# Fitting a minibinder to a bacterial CHAP domain

The site on this bacterial CHAP domain-containing protein mixes aromatic rings, greasy side chains and charged groups, many of them on loops. A binder has to cover the nonpolar surface without stranding polar groups away from water. Here an 88-residue minibinder is edited, each variant built on the best design so far, the current lead. All structures and outcomes are computed, with no experiments behind them.

Target: MGRCPETSTRQTLRHIYTAEIGVREFTGHNDGARVQEYLQYVNLRGNFSYCGAFVCWNLGKAGINNPKNGWAPALFPANRVIWTRNTATDRGVIKIGDVFGIYFSELKRIGHCGFVDQWDGTWCITVEGNTSNPIRAGPSAQGVYKKKRLIKTIYQVADWITTKK

Starting binder: QLALFQRATDPLSQYRFLKVYGKEAGFTDEEVLDLVSAPDPADLKKRVKSVLKKKGFSDEQIKDAQDILDKYPGDYGIFFLIQNILEQ

Predicted starting complex, target first:
């Protein structure tokens, strides 16, 4: 059978965000030429936090509707959320290119986001900006990385790709 | 203050900064937490309006804060609205 348009879109998105792996900040203070490109997509200039901007920039490059907002909670409107930790959900299979969010208990909301690259029931593989190199910590190591995370540490997953009627 | 705020590269450090900075502008810790814990941009705008109304800010000051939130996302919007209040 031929590949459906959504599957092709998800593979295109995956190629786009995978190409960004290894982008580094200059000083670890949300700087760098590529980081500024992510921020400019969401109409920001300067050393702003960019995990949400990174997500929006990649969705936009793939031609996918997105909020054009660099604030992580903006990626999780109720009508896009397909999975929430510790709830029963029949709404869907989490797929390549879905957006995960991390809950920060002190803030009582999502404080970080990125892409799901793989989801296997216990672990997920992610691609995210505004994060540290998994091998090496420190401000100069911050940028765009592929990471392995326990699914129990993920709060929500949003699907920006599937067309809704 | 912006340069200092931007050195806080994570949301928890930004929240801790905003508690101290908000206190200078007359916000309680509870009010700052109410703002930073908004679950989405529309809810943040609603909470800012509610907090500012209760504190006696004018309709013009509330509109200025709303315009700031339209331009700057989340915690940065909160930072700039506090700065705007302090500069008046």
């Amino acid at each position: 059978m031929g590949r459906c348009p959504e599957t092709s879109t998800r593979q295109t998105l995956r190629h786009i965000y995978t190409a960004e792996i290894g982008v580094r900040e200059f000083t670890g203070h949300n700087d760098g030429a590529r980081v500024q490109e992510y921020l400019q997509y969401v109409n920001l200039r300067g050393n702003f936090s960019y995990c949400g901007a990174f997500v929006c920039w990649n969705l936009g490059k793939a031609g996918i509707n997105n909020p054009k907002n660099g604030w992580a909670p903006a990626l999780f409107p109720a009508n896009r959320v397909i999975w929430t930790r510790n709830t029963a959900t029949d709404r869907g299979v989490i797929k390549i290119g879905d957006v995960f969010g991390i809950y920060f208990s002190e803030l009582k909301r999502i404080g970080h986001c990125g892409f799901v690259d793989q989801w296997d029931g216990t672990w997920c593989i992610t691609v995210e900006g505004n994060t540290s190199n998994p091998i090496r910590a420190g401000p100069s190591a911050q940028g765009v990385y592929k990471k392995k995370r326990l699914i129990k540490t993920i709060y929500q997953v949003a699907d920006w790709i599937t067309t809704k009627k | 203050q912006l340069a200092l705020f931007q050195r806080a590269t994570d949301p928890l450090s930004q929240y801790r900064f905003l508690k101290v900075y908000g206190k200078e502008a007359g916000f309680t810790d509870e009010e700052v937490l109410d703002l930073v814990s908004a679950p989405d941009p529309a809810d943040l705008k609603k909470r800012v309006k509610s907090v500012l109304k209760k504190k006696g800010f004018s309709d013009e000051q509330i509109k200025d804060a709303q315009d700031i939130l339209d331009k700057y996302p989340g915690d940065y919007g909160i930072f700039f609205l506090i700065q705007n209040i302090l500069e008046q």

## Thr9His + Leu33Asn

Problem: Is Thr9His + Leu33Asn predicted to improve on the starting design?

Solution: No, it is a large step backward. Binder Thr9 sits in a loop against target His29, while Leu33 in helix 3 grazes target Glu106 and Lys108. The variant has no reliable docked structure, and either edit could be responsible.

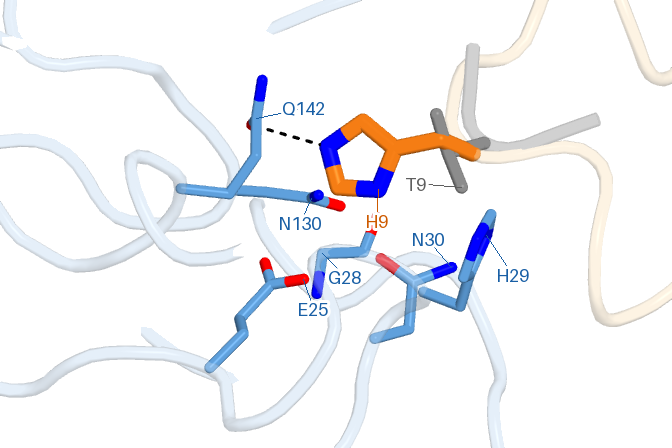
Thr9His near target His29 and Asn30, with the old side chain gray, the new one orange and target residues blue. The close-ups each come from a single predicted structure, whose polar contacts are dashed; the discussion ignores those that don't recur across predictions.

## Val36Asp

Problem: With Val36Asp, would the modelled complex be more or less stable?

Solution: Much less stable. Binder Val36, in helix 3, hydrogen-bonds through its backbone to target Arg109. Aspartate could do the same, yet no convincing pose emerges. Perhaps its charge is poorly accommodated in valine's place.

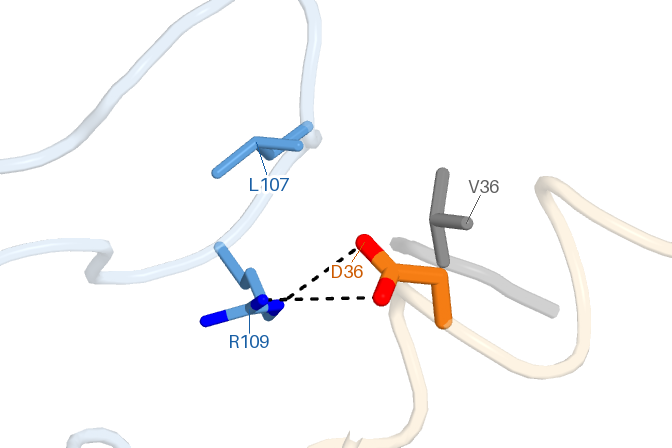
Val36Asp beside target Leu107 and Arg109.

## Pro11Lys + Tyr15Leu

Problem: Is Pro11Lys + Tyr15Leu likely to reinforce the predicted interaction?

Solution: No, it likely undermines it severely. In binder helix 2, Pro11 nestles against target Phe104, Leu107 and Gly111, and Tyr15 also leans on Leu107. The variant's placement becomes uncertain. Lysine seems ill suited to this nonpolar patch, though losing the tyrosine ring may also matter.

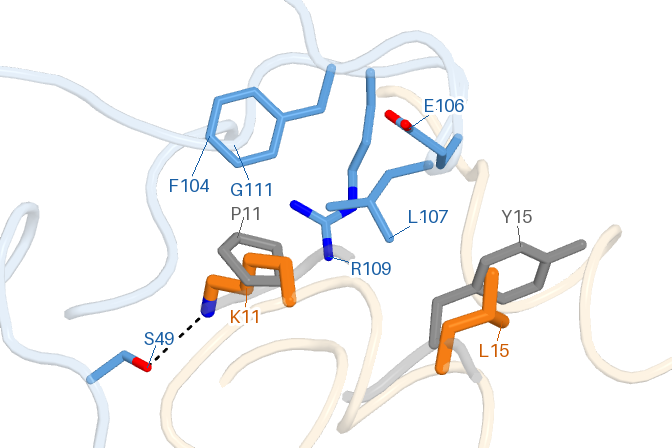
Pro11Lys + Tyr15Leu with target Phe104, Leu107 and Gly111.

## Leu33Ile + Lys71Glu

Problem: Does Leu33Ile + Lys71Glu favor or disfavor predicted binding?

Solution: Neither. Binder Ile33 rests on target Leu107, and binder Ser37 picks up target Lys108, to no evident benefit. Position 71, in binder helix 5, has no lasting target contact with either charge. The starting design remains the current lead.

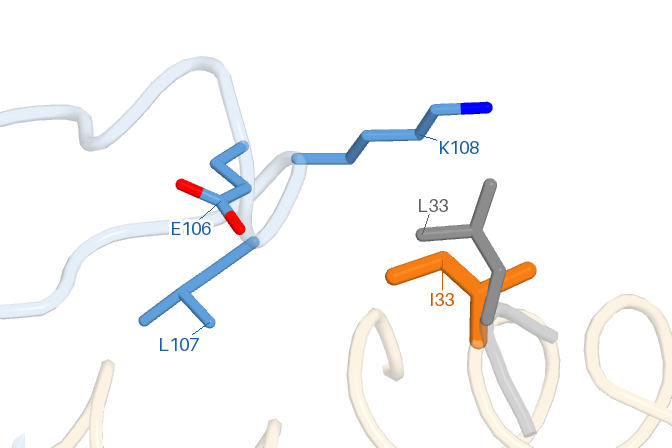
Leu33Ile next to target Glu106, Leu107 and Lys108.

## Gln6Phe

Problem: The claim is that Gln6Phe makes a better predicted binder. Agree or disagree?

Solution: Agree. Gln6, in binder helix 1, only skims the target loop from Gly46 to Phe48, whereas phenylalanine packs against Asn47 and Phe48. Binder Tyr76 also gains packing and a hydrogen bond with target Ser49, although binder Leu12 loses target Phe104 and Leu107. The ring plausibly buries nonpolar surface that glutamine leaves exposed. Gln6Phe is carried forward.

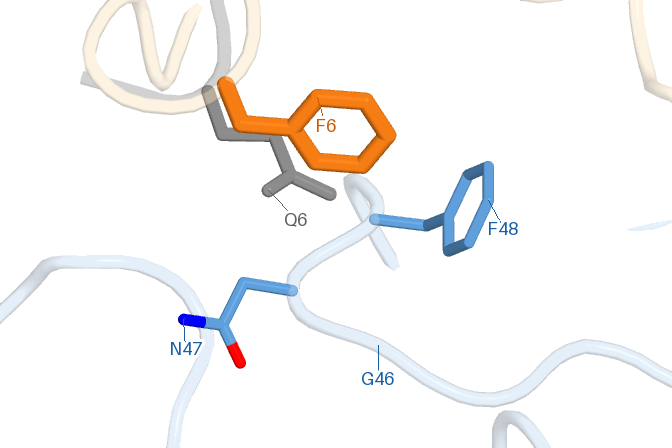
Gln6Phe beside target Gly46, Asn47 and Phe48.

## Gly74Glu

Problem: Is Gly74Glu predicted to improve on the current lead?

Solution: No, it falls far behind. Binder Gly74 lies in a loop just brushing target Trp71, and with glutamate no dependable complex is predicted. That faint contact explains little, but the loop may need glycine's small size or backbone freedom.

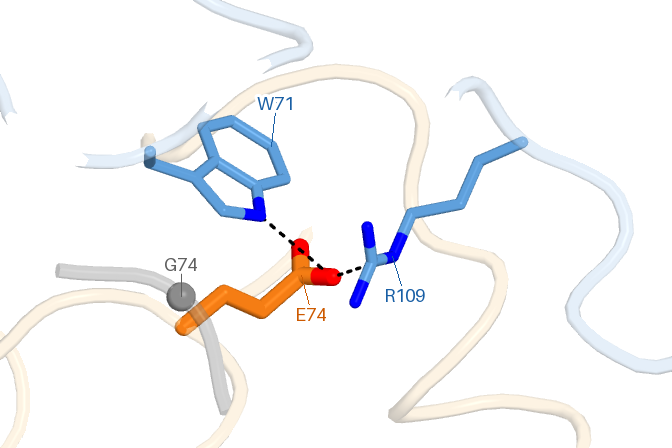
Gly74Glu near target Trp71 and Arg109.

## Asp75Ser

Problem: Would Asp75Ser make the modelled complex more or less stable?

Solution: Far less stable. Asp75, in binder helix 6, forms a salt bridge with target Arg109. Serine has no charge to offer, and the binder finds no well-defined position, suggesting that this ion pair is an anchor.

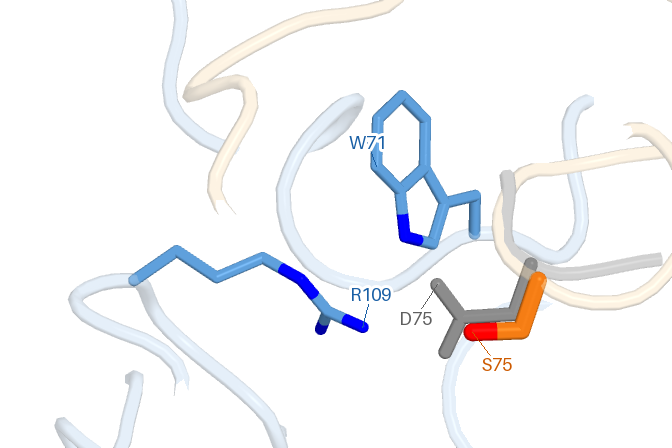
Asp75Ser with target Trp71 and Arg109.

## Pro11Glu

Problem: Is the predicted interaction likely to be reinforced by Pro11Glu?

Solution: No, it is likely badly weakened. Binder Glu11 gains a salt bridge to target Arg109 and a hydrogen bond to the backbone of target Ala72, but gives up proline's packing on Phe104 and Leu107. Farther off, binder Pro41, Tyr72 and Pro73 lose target Ala74, Phe48 and Leu44, respectively. The new polar contacts, including some from the binder's Thr9 backbone, apparently cannot repay the lost packing.

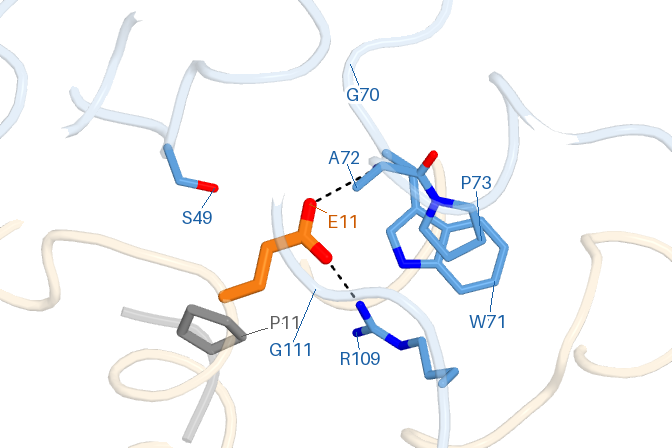
Pro11Glu among target Ala72, Arg109 and Gly111.

## Phe6Asp + Thr9Ser

Problem: Does Phe6Asp + Thr9Ser favor or disfavor binding in the model?

Solution: It strongly disfavors it. Binder Asp6 keeps target Asn47 but loses Phe48, while Ser9, a methyl group smaller than threonine, leaves target His29 and only grazes nearby residues. Both edits remove nonpolar surface, and their effects cannot be separated.

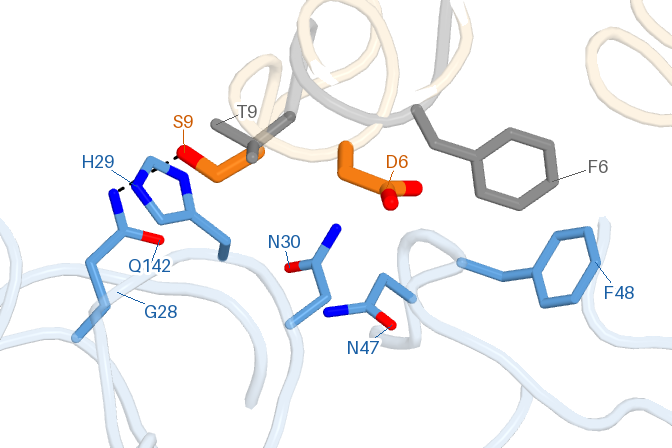
Phe6Asp + Thr9Ser with target His29, Asn47 and Phe48.

## Arg16Tyr + Lys71Arg

Problem: Arg16Tyr + Lys71Arg is claimed to raise predicted affinity. Agree or disagree?

Solution: Disagree, predicted affinity drops. In binder helix 2, Arg16's salt bridge to target Glu106 becomes a tyrosine hydrogen bond. Binder position 71 has only a glancing contact with target Leu44, before and after. The visible change is at position 16, but neither edit is tested alone.

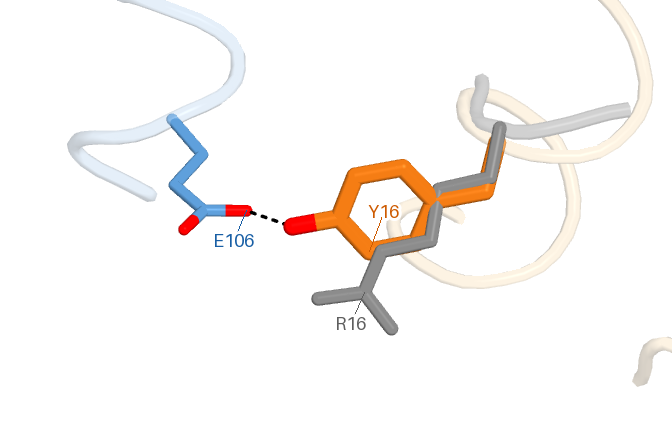
Arg16Tyr beside target Glu106.

## Arg16Lys

Problem: Is Arg16Lys a predicted improvement on the current lead?

Solution: No, it is roughly equal and is not kept. Binder Lys16 stays positive but makes no persistent target contact, while binder Leu12 regains target Phe104 and Leu107. The bridge to Glu106 thus looks dispensable, or the recovered packing offsets its loss.

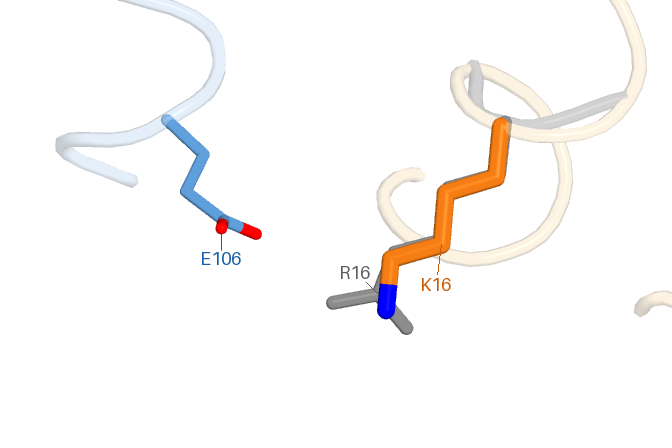
Arg16Lys beside target Glu106.

## Pro11Arg + Tyr15Leu

Problem: With Pro11Arg + Tyr15Leu, is the computed complex more or less stable?

Solution: Much less stable. Binder Pro11 and Tyr15 together cover target Phe104, Glu106, Leu107 and Gly111, and their replacements yield no trustworthy pose. A long cation probably fits proline's niche poorly, but Tyr15Leu again shares the suspicion.

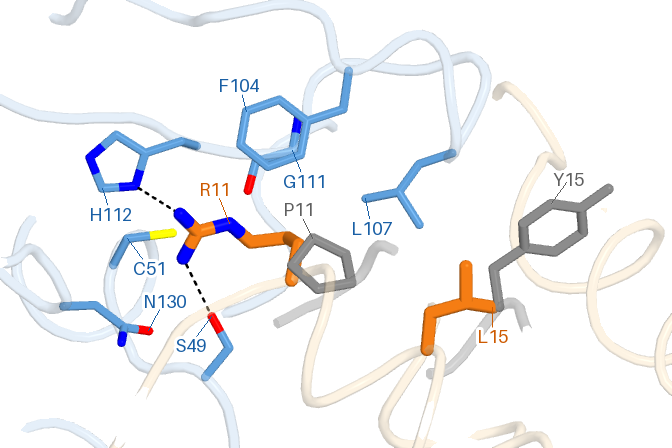
Pro11Arg + Tyr15Leu near target Phe104, Leu107 and Gly111.

## Pro11Asp + Leu12Arg

Problem: Should Pro11Asp + Leu12Arg reinforce the modelled interaction?

Solution: No, it likely weakens it greatly. Binder Asp11 bonds to target Ser49 and Arg109 but abandons Phe104 and Leu107, and Arg12 lies on Phe104 where leucine touched Glu106. Binder Phe5 and Arg7 gain contacts, yet the distant packing lost with Pro11Glu disappears again. An acid at position 11 may pull the binder out of register.

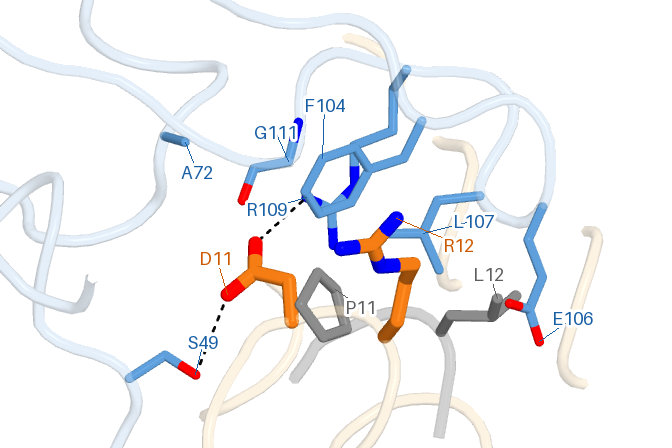
Pro11Asp + Leu12Arg with target Ser49, Phe104 and Arg109.

## Asp40His

Problem: Does Asp40His favor or disfavor predicted binding?

Solution: It favors it. Binder Asp40, in a loop, hardly reaches target Trp71 and Pro73, while histidine settles against target Pro77. A largely neutral ring probably suits this nonpolar stretch better than a carboxylate. Asp40His joins Gln6Phe in the current lead.

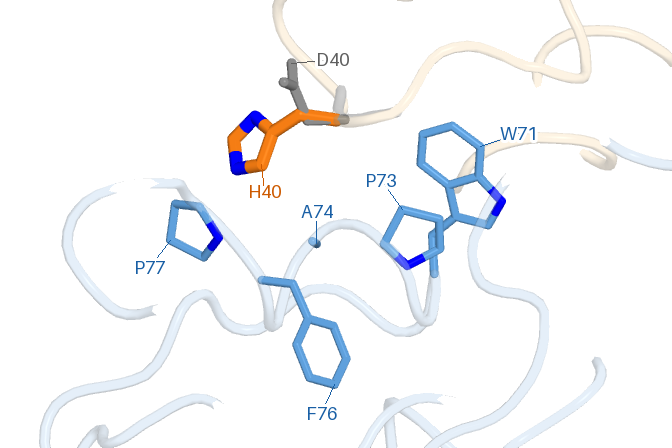
Asp40His near target Trp71, Pro73 and Pro77.

## Leu12Ile + Asp75Glu

Problem: The claim is that Leu12Ile + Asp75Glu binds better in the model. Agree or disagree?

Solution: Agree, and both edits are kept. In the current lead, binder Leu12 touches target Phe104, Glu106 and Leu107, and isoleucine retains the nonpolar pair. Binder Glu75 preserves the Arg109 salt bridge and, perhaps through its longer reach, adds a hydrogen bond to target Trp71. Binder His40 also gains one to the backbone of target Phe76. Neither edit can be credited alone.

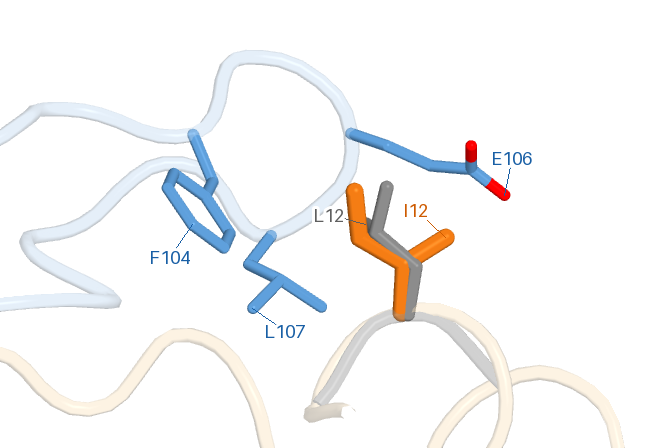
Leu12Ile against target Phe104, Glu106 and Leu107.

## What this target wants

The best design carries Gln6Phe + Leu12Ile + Asp40His + Asp75Glu. Its interface is confidently modelled, and its predicted binding is far better than at the start.

Final binder: QLALFFRATDPISQYRFLKVYGKEAGFTDEEVLDLVSAPHPADLKKRVKSVLKKKGFSDEQIKDAQDILDKYPGEYGIFFLIQNILEQ

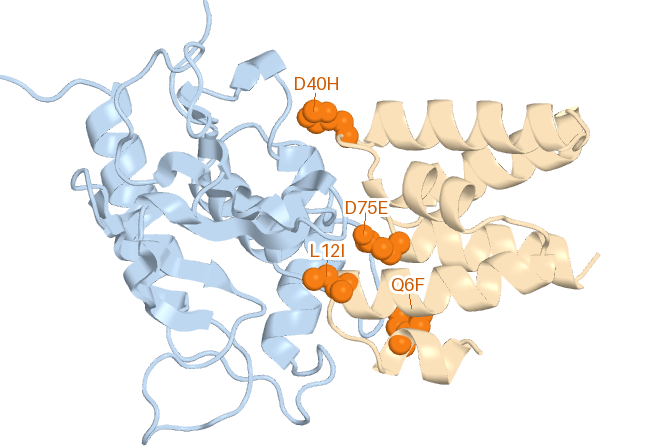
The final complex, with the target pale blue, the binder pale orange and side chains that differ from the start as orange spheres.

The predictions favor nonpolar cover for target Phe104 and Leu107, supplied by binder Pro11 and Ile12, with Tyr15 alongside. They favor phenylalanine at binder position 6, joining Tyr72 and Tyr76 around target Phe48, and histidine at 40, near target Phe76 and Pro77. Binder Pro41, Leu44 and Pro73 pack against target Trp71, though they were never varied.

The clearest charge preference is an acid at binder position 75, facing target Arg109, while position 16 accepts lysine as well as arginine. The predictions also favor keeping binder Val36, Gly74 and, less certainly, Thr9. They argue against acids at 36 and 74, and every variant with a charge at 11 fares far worse, even when it makes a new salt bridge.